Researcher: How does this minibinder sit on its target, small ribosomal subunit protein uS9?

Target: MPDKTPYVAAIGRRKTAVARVRLMKAKEASVTVNGMPAKDYFHTDERTLISEESLKAAELDGIYAVTAKVAGGGIAAQADAVRMGIARAATMVNPNTRGTLKSAGFLKRDPRAKERKKPGLVKARKRKQWSKR

Starting design: HSDAAELLDVMKELVEDYLLLPLLLGWSDDELRVAGKRQARRNLRRYYEFVGNPSLKAMVEGVARELDGYVDEVVARQ

Predicted structure:
């Protein structure tokens, strides 16, 4: 039953890091990562600030909160992934923020992943693609 | 550019992410198509309800049609 706080979801990526982001309305900005405040998850001020940059740049801090589930990559890459995920969610909520977020580089992608459509999931076929015998 | 293209791009990644585990578990192509299309519609409905703007209905419906085709492409490439 999805009658909890409404949200918009997006995914951010950096290297092998993935951030599954949910953006929801709130009275003050917050970024929660893997169930803890971003400051506690990322430890350093630098990574914490990176993870929150898109919310501030979109001027959504103070009216939206973010939860992110991150996995893969190193912790710095995860902060970048969160920044991208928030940027994507922010443009969906307020398209007027797209120019600012793009100029700041927060919507950038891996060049090899710039294709409009993804070719499919690697190595996740129902069998292992062999005739071992 | 547009709002539709950005929405489609986000929705493509959401459905691909959803299908990662079913693919790993060896679901059939038919199961993957049904699940992917159902989840794509669910994701779009959540977005549409969140923004609460009826003028976006035609855009969302267009994105839904693109996503159906995209799910078919993803499954066909496995």
């Amino acid at each position: 039953m999805p009658d909890k706080t409404p949200y918009v979801a997006a995914i951010g990526r950096r290297k092998t890091a993935v951030a599954r982001v949910r953006l929801m309305k709130a009275k003050e900005a917050s970024v929660t990562v893997n169930g803890m405040p971003a400051k506690d998850y990322f430890h350093t001020d630098e990574r914490t600030l990176i993870s929150e940059e898109s919310l501030k740049a979109a001027e959504l801090d103070g009216i939206y909160a973010v939860t992110a589930k991150v996995a893969g990559g190193g912790i710095a890459a995860q902060a970048d992934a969160v920044r991208m995920g928030i940027a994507r969610a922010a443009t969906m909520v307020n398209p007027n923020t797209r120019g600012t977020l793009k100029s700041a580089g927060f919507l950038k992608r891996d060049p090899r992943a710039k294709e409009r459509k993804k070719p499919g999931l690697v190595k996740a076929r129902k069998r292992k693609q062999w005739s071992k015998r | 550019h547009s709002d539709a293209a950005e929405l489609l791009d986000v929705m493509k990644e959401l459905v691909e992410d959803y299908l990662l585990l079913p693919l790993l578990l060896g679901w059939s192509d038919d199961e993957l198509r049904v699940a992917g299309k159902r989840q794509a519609r669910r994701n779009l409905r959540r977005y549409y309800e969140f923004v609460g703007n009826p003028s976006l209905k035609a855009m969302v419906e267009g994105v839904a049609r693109e996503l159906d085709g995209y799910v078919d492409e993803v499954v066909a490439r496995q």

Modeller: All structures and binding outcomes here are predicted, not measured. The binder's first helix sets Val10 and Leu14 against target Ala10, while its acidic residues pair with target arginines. Its second helix rests Phe50 against target Pro6, Tyr7 and Val8. This design is our first template, the base for mutations.

Researcher: Binder Glu13 forms salt bridges with target Arg13 and Arg88. Would glutamate 13 to isoleucine be a gain or a loss?

Modeller: A large predicted loss, with no reliable pose. Isoleucine probably leaves those arginines without a neutralizing partner.

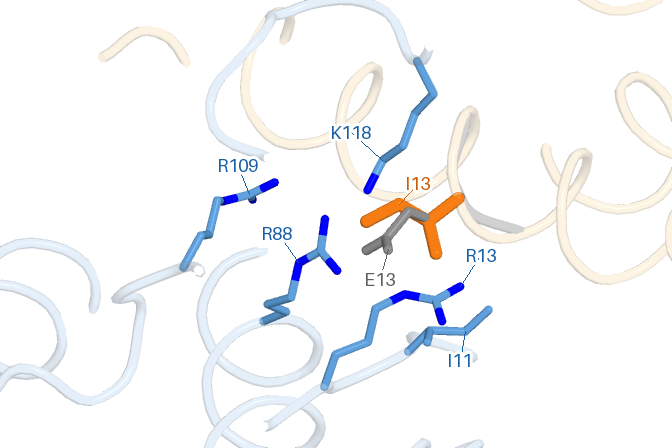
Glutamate 13 to isoleucine, old side chain gray and new orange, with target Arg13, Arg88 and Arg109 in blue. Dashes in these pictures mark polar contacts in a single prediction; the text goes by what most predictions agree on, which may be fewer bonds.

Researcher: Binder His1 grazes target Arg98, and binder Asn53 has no lasting contact. True or false: histidine 1 to glutamine with asparagine 53 to aspartate weakens binding.

Modeller: True, predicted binding is far weaker and the placement uncertain. Such sparse contacts don't explain why.

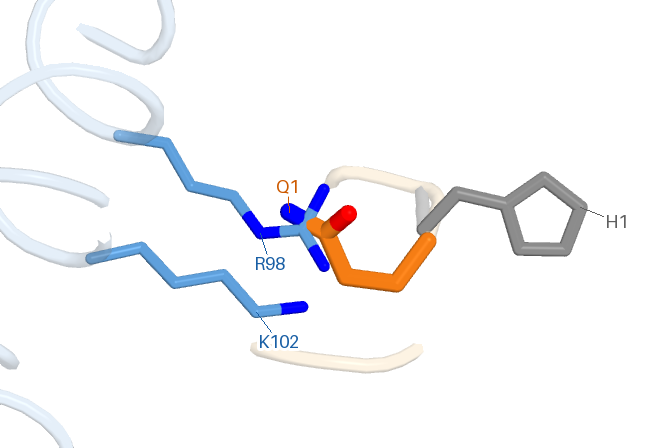
Histidine 1 to glutamine, with target Arg98 and Lys102.

Researcher: Binder Leu14 lies against target Ala9, Ala10 and Ile11, and binder Arg77 brushes target Lys118. Does leucine 14 to phenylalanine with arginine 77 to phenylalanine damage the interface?

Modeller: Yes, predicted binding suffers badly, and no clear pose emerges. A ring at 14 may crowd the target strand, but either mutation could be responsible.

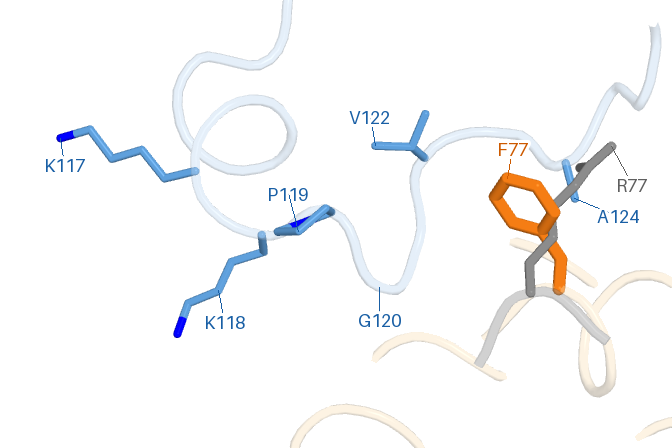
Arginine 77 to phenylalanine, with target Lys117, Lys118 and Pro119.

Researcher: Binder Asp3 rests on target Pro95. Aspartate 3 to arginine: gain, loss, or wash?

Modeller: A large predicted gain, so this mutant becomes the template. Arg3 keeps that contact, and binder His1 settles against target Arg98. Removing a negative charge or lengthening the side chain may suit this stretch of target helix.

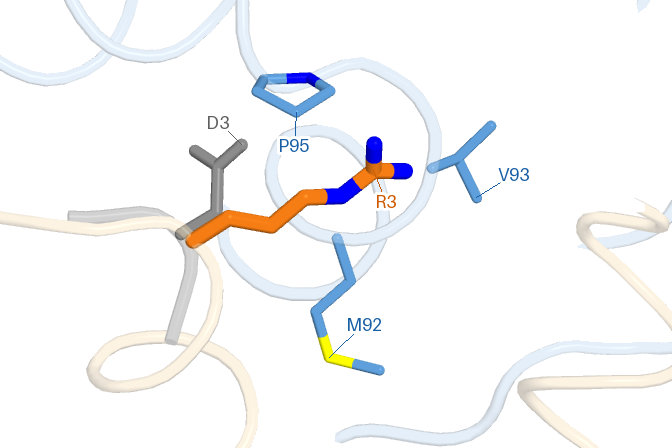
Aspartate 3 to arginine, with target Met92, Val93 and Pro95.

Researcher: Consider arginine 3 to tryptophan with phenylalanine 50 to arginine. Arg3 meets target Pro95, while Phe50 nestles among target Pro6, Tyr7, Val8, Lys25, Tyr64 and Val93. Does the pair raise, lower, or preserve binding?

Modeller: It lowers predicted binding sharply, leaving no dependable pose. Putting a charge in that largely hydrophobic patch is a plausible cause, though neither mutation is isolated.

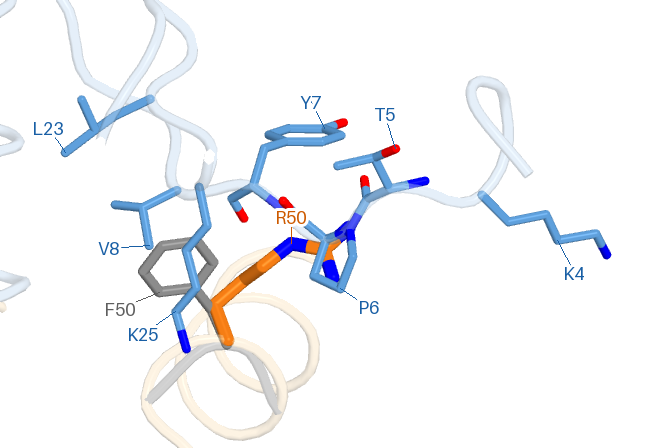
Phenylalanine 50 to arginine, with target Pro6, Tyr7, Val8 and Lys25.

Researcher: Binder Glu6 makes a salt bridge with target Arg98. Is glutamate 6 to proline a gain or a loss?

Modeller: A predicted loss. The binder shifts, its proline meets target Pro95, and the bridge disappears. Proline probably distorts the binder's first helix.

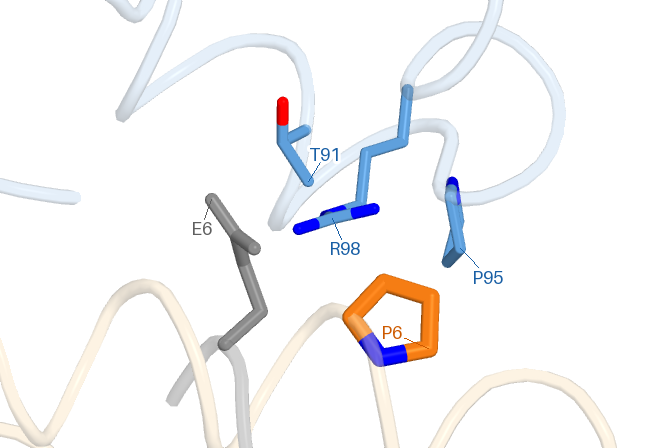
Glutamate 6 to proline, with target Thr91, Pro95 and Arg98.

Researcher: Binder Asp9 pairs with target Arg88. True or false: aspartate 9 to glycine weakens binding.

Modeller: True, modelled binding is much weaker, with no settled pose. Glycine removes the charge and may also loosen the helix.

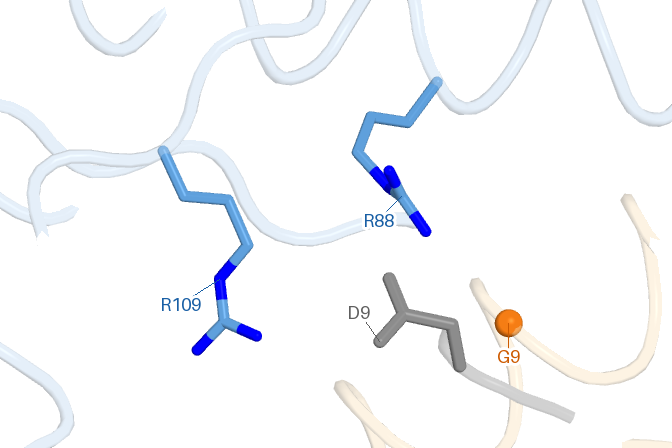
Aspartate 9 to glycine, with target Arg88 and Arg109.

Researcher: Ser28, in a binder loop, only skims target Arg127. Can you tell me whether serine 28 to tryptophan harms the interface?

Modeller: Yes, binding is expected to suffer greatly, and the mutant cannot be placed reliably. The loop may lack room for tryptophan.

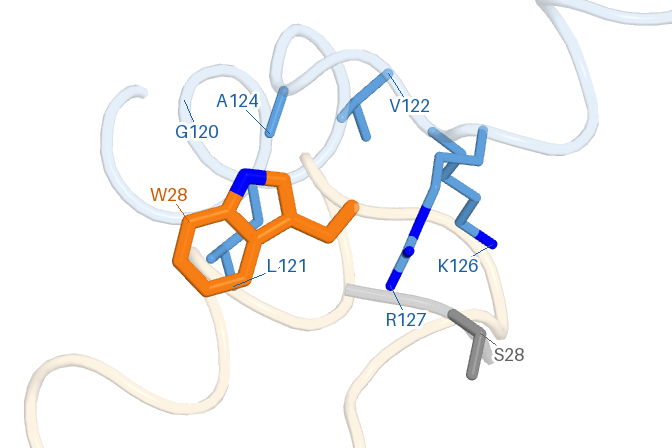
Serine 28 to tryptophan, with target Leu121, Lys126 and Arg127.

Researcher: Binder His1 leans on target Arg98, and binder Leu24 grazes target Ala124. Quick check on histidine 1 to tyrosine with leucine 24 to valine: gain, loss, or wash?

Modeller: A heavy predicted loss, without a trustworthy pose. The contacts don't reveal which mutation matters.

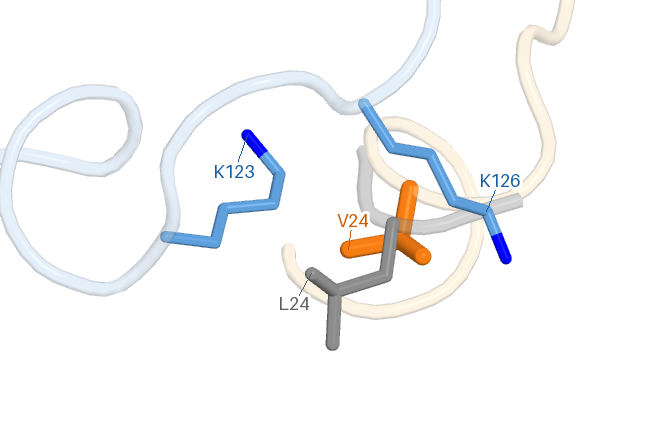
Leucine 24 to valine, with target Lys123 and Lys126.

Researcher: Consider leucine 23 to aspartate, where the leucine touches target Leu121. Does it raise, lower, or preserve binding?

Modeller: It roughly preserves predicted binding, and the template stays. The binder shifts, pairing its Asp23, Glu16 and Asp17 with target Arg20, Arg109 and Arg88, respectively. These bridges may offset contacts lost by binder His1, Arg3 and Asp9.

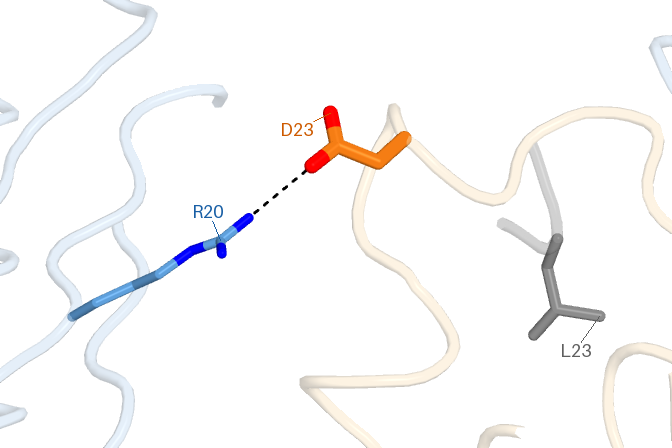
Leucine 23 to aspartate, with target Arg20.

Researcher: Val74, in the binder's third helix, just reaches target Leu121. Would valine 74 to methionine be a gain or a loss?

Modeller: A large computed loss. Met74 finds no stable partner, and the binder moves, gaining some contacts but losing others at its His1, Arg3 and Asp9. That doesn't explain so large a drop.

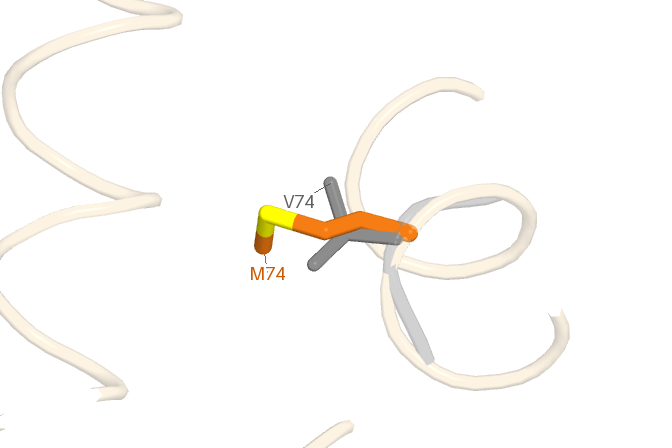
Valine 74 to methionine, with no target residue near enough to draw.

Researcher: Binder Arg46 lies against target Tyr7 and hydrogen-bonds to it. True or false: arginine 46 to phenylalanine weakens binding.

Modeller: True, it is predicted to be far weaker, with no convincing pose. The likely reason is that phenylalanine cannot supply that hydrogen bond.

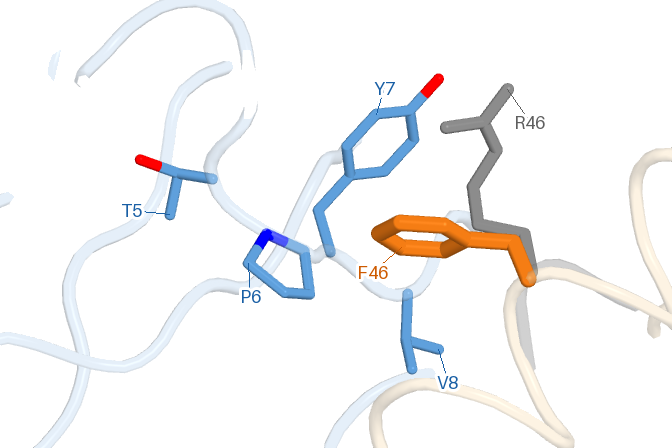
Arginine 46 to phenylalanine, with target Pro6, Tyr7 and Val8.

Researcher: Binder Gly26 brushes target Arg127, and binder Arg46 holds target Tyr7. Does glycine 26 to asparagine with arginine 46 to lysine damage the interface?

Modeller: Yes, modelled binding suffers severely. The pose shifts, Asn26 has no persistent contact, and Lys46 hardly reaches target Tyr7. Positive charge alone seems insufficient at 46, although losing the loop glycine may contribute.

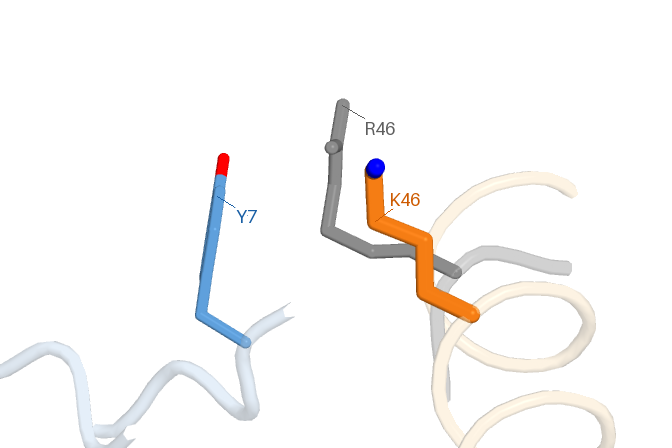
Arginine 46 to lysine, with target Tyr7.

Researcher: Binder Glu6 pairs with target Arg98, and binder Val51 skims target Met92. Glutamate 6 to valine with valine 51 to methionine: gain, loss, or wash?

Modeller: A predicted gain, and both join the template. In a shifted pose, Val6 fits against target Thr91, Pro95 and Arg98. Met51 only grazes target Val93, whose backbone now hydrogen-bonds with binder Arg3. Valine may add packing without proline's backbone strain, but neither mutation can take sole credit.

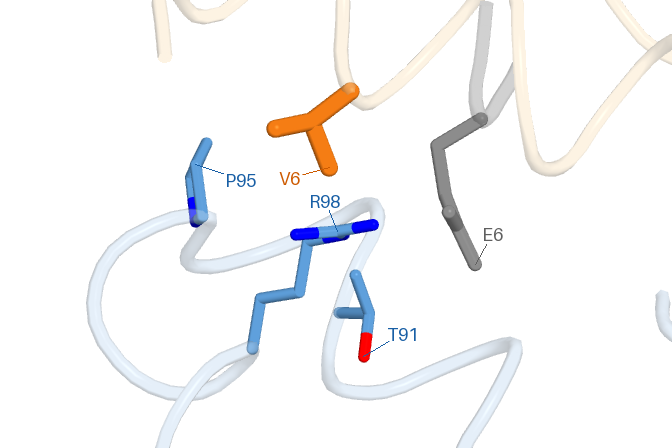
Glutamate 6 to valine, with target Thr91, Pro95 and Arg98.

Researcher: Consider glutamine 39 to tyrosine, at a second-helix position with no regular target contact. Does it raise, lower, or preserve binding?

Modeller: It raises predicted binding and is carried forward. The pose adjusts: binder Tyr39 and Tyr18 meet target Ile11, binder Leu21 meets target Val18, and binder Asn43 hydrogen-bonds to the backbone of target Ala9. The ring probably helps cover the hydrophobic strand surface.

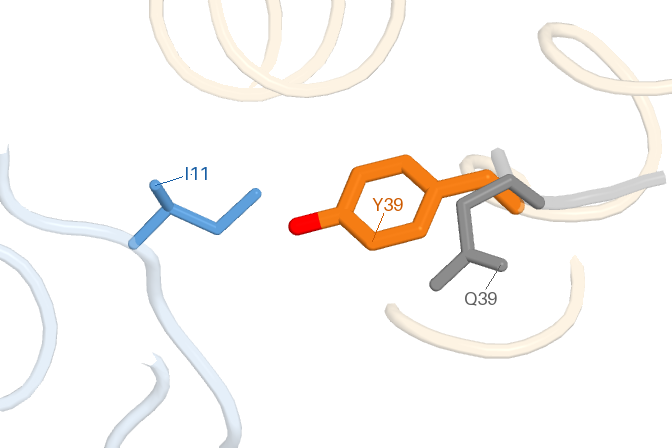
Glutamine 39 to tyrosine, with target Ile11.

Researcher: Binder Glu49 lightly touches target Pro6. Would glutamate 49 to tryptophan be a gain or a loss?

Modeller: Neither, by prediction, so the template stands. Trp49 spreads over target Lys4, Thr5 and Pro6, but binder Tyr39 leaves target Ile11, perhaps cancelling the benefit.

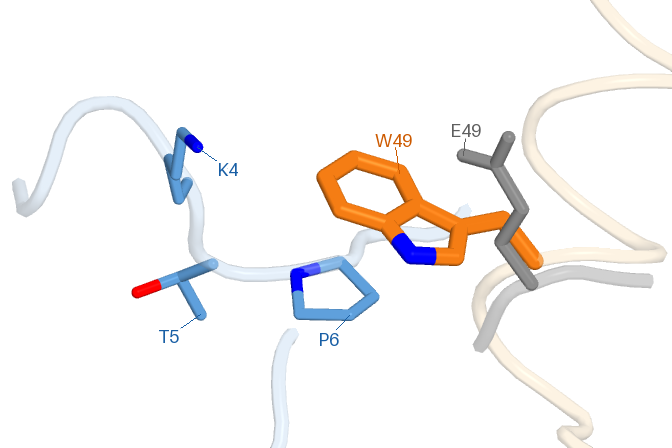
Glutamate 49 to tryptophan, with target Lys4, Thr5 and Pro6.

Researcher: Which design is best overall?

Modeller: The one combining aspartate 3 to arginine, glutamate 6 to valine, glutamine 39 to tyrosine and valine 51 to methionine. It is predicted to bind far better than the start, with a confidently modelled interface.

Its sequence: HSRAAVLLDVMKELVEDYLLLPLLLGWSDDELRVAGKRYARRNLRRYYEFMGNPSLKAMVEGVARELDGYVDEVVARQ

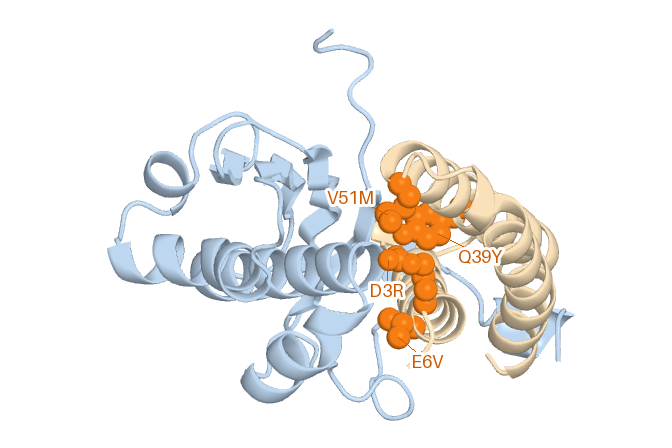
The final complex, target pale blue and binder pale orange, with side chains that differ from the start as orange spheres.

Researcher: What does this target want from a binder?

Modeller: The predictions favor acidic binder residues at 13, 16 and 17, facing the target's Arg13, Arg88 and Arg109. They favor arginine at 3, reaching the backbone of target Met92 and Val93, and aliphatic side chains at 6, 7, 10 and 14 along the target's helix and strand. Binder Tyr18 and Tyr39 cover target Ile11, binder Tyr47 meets target Met92, and binder Phe50 fills the patch around target Val8. Binder Asn43 and Arg46 supply hydrogen bonds.

They disfavor proline or glycine within the first helix, a hydrophobic residue at 13, replacing Arg46, and probably a charge at 50. Added bulk at 28 or 74 also fares poorly, so a light contact does not mean a position is free to change.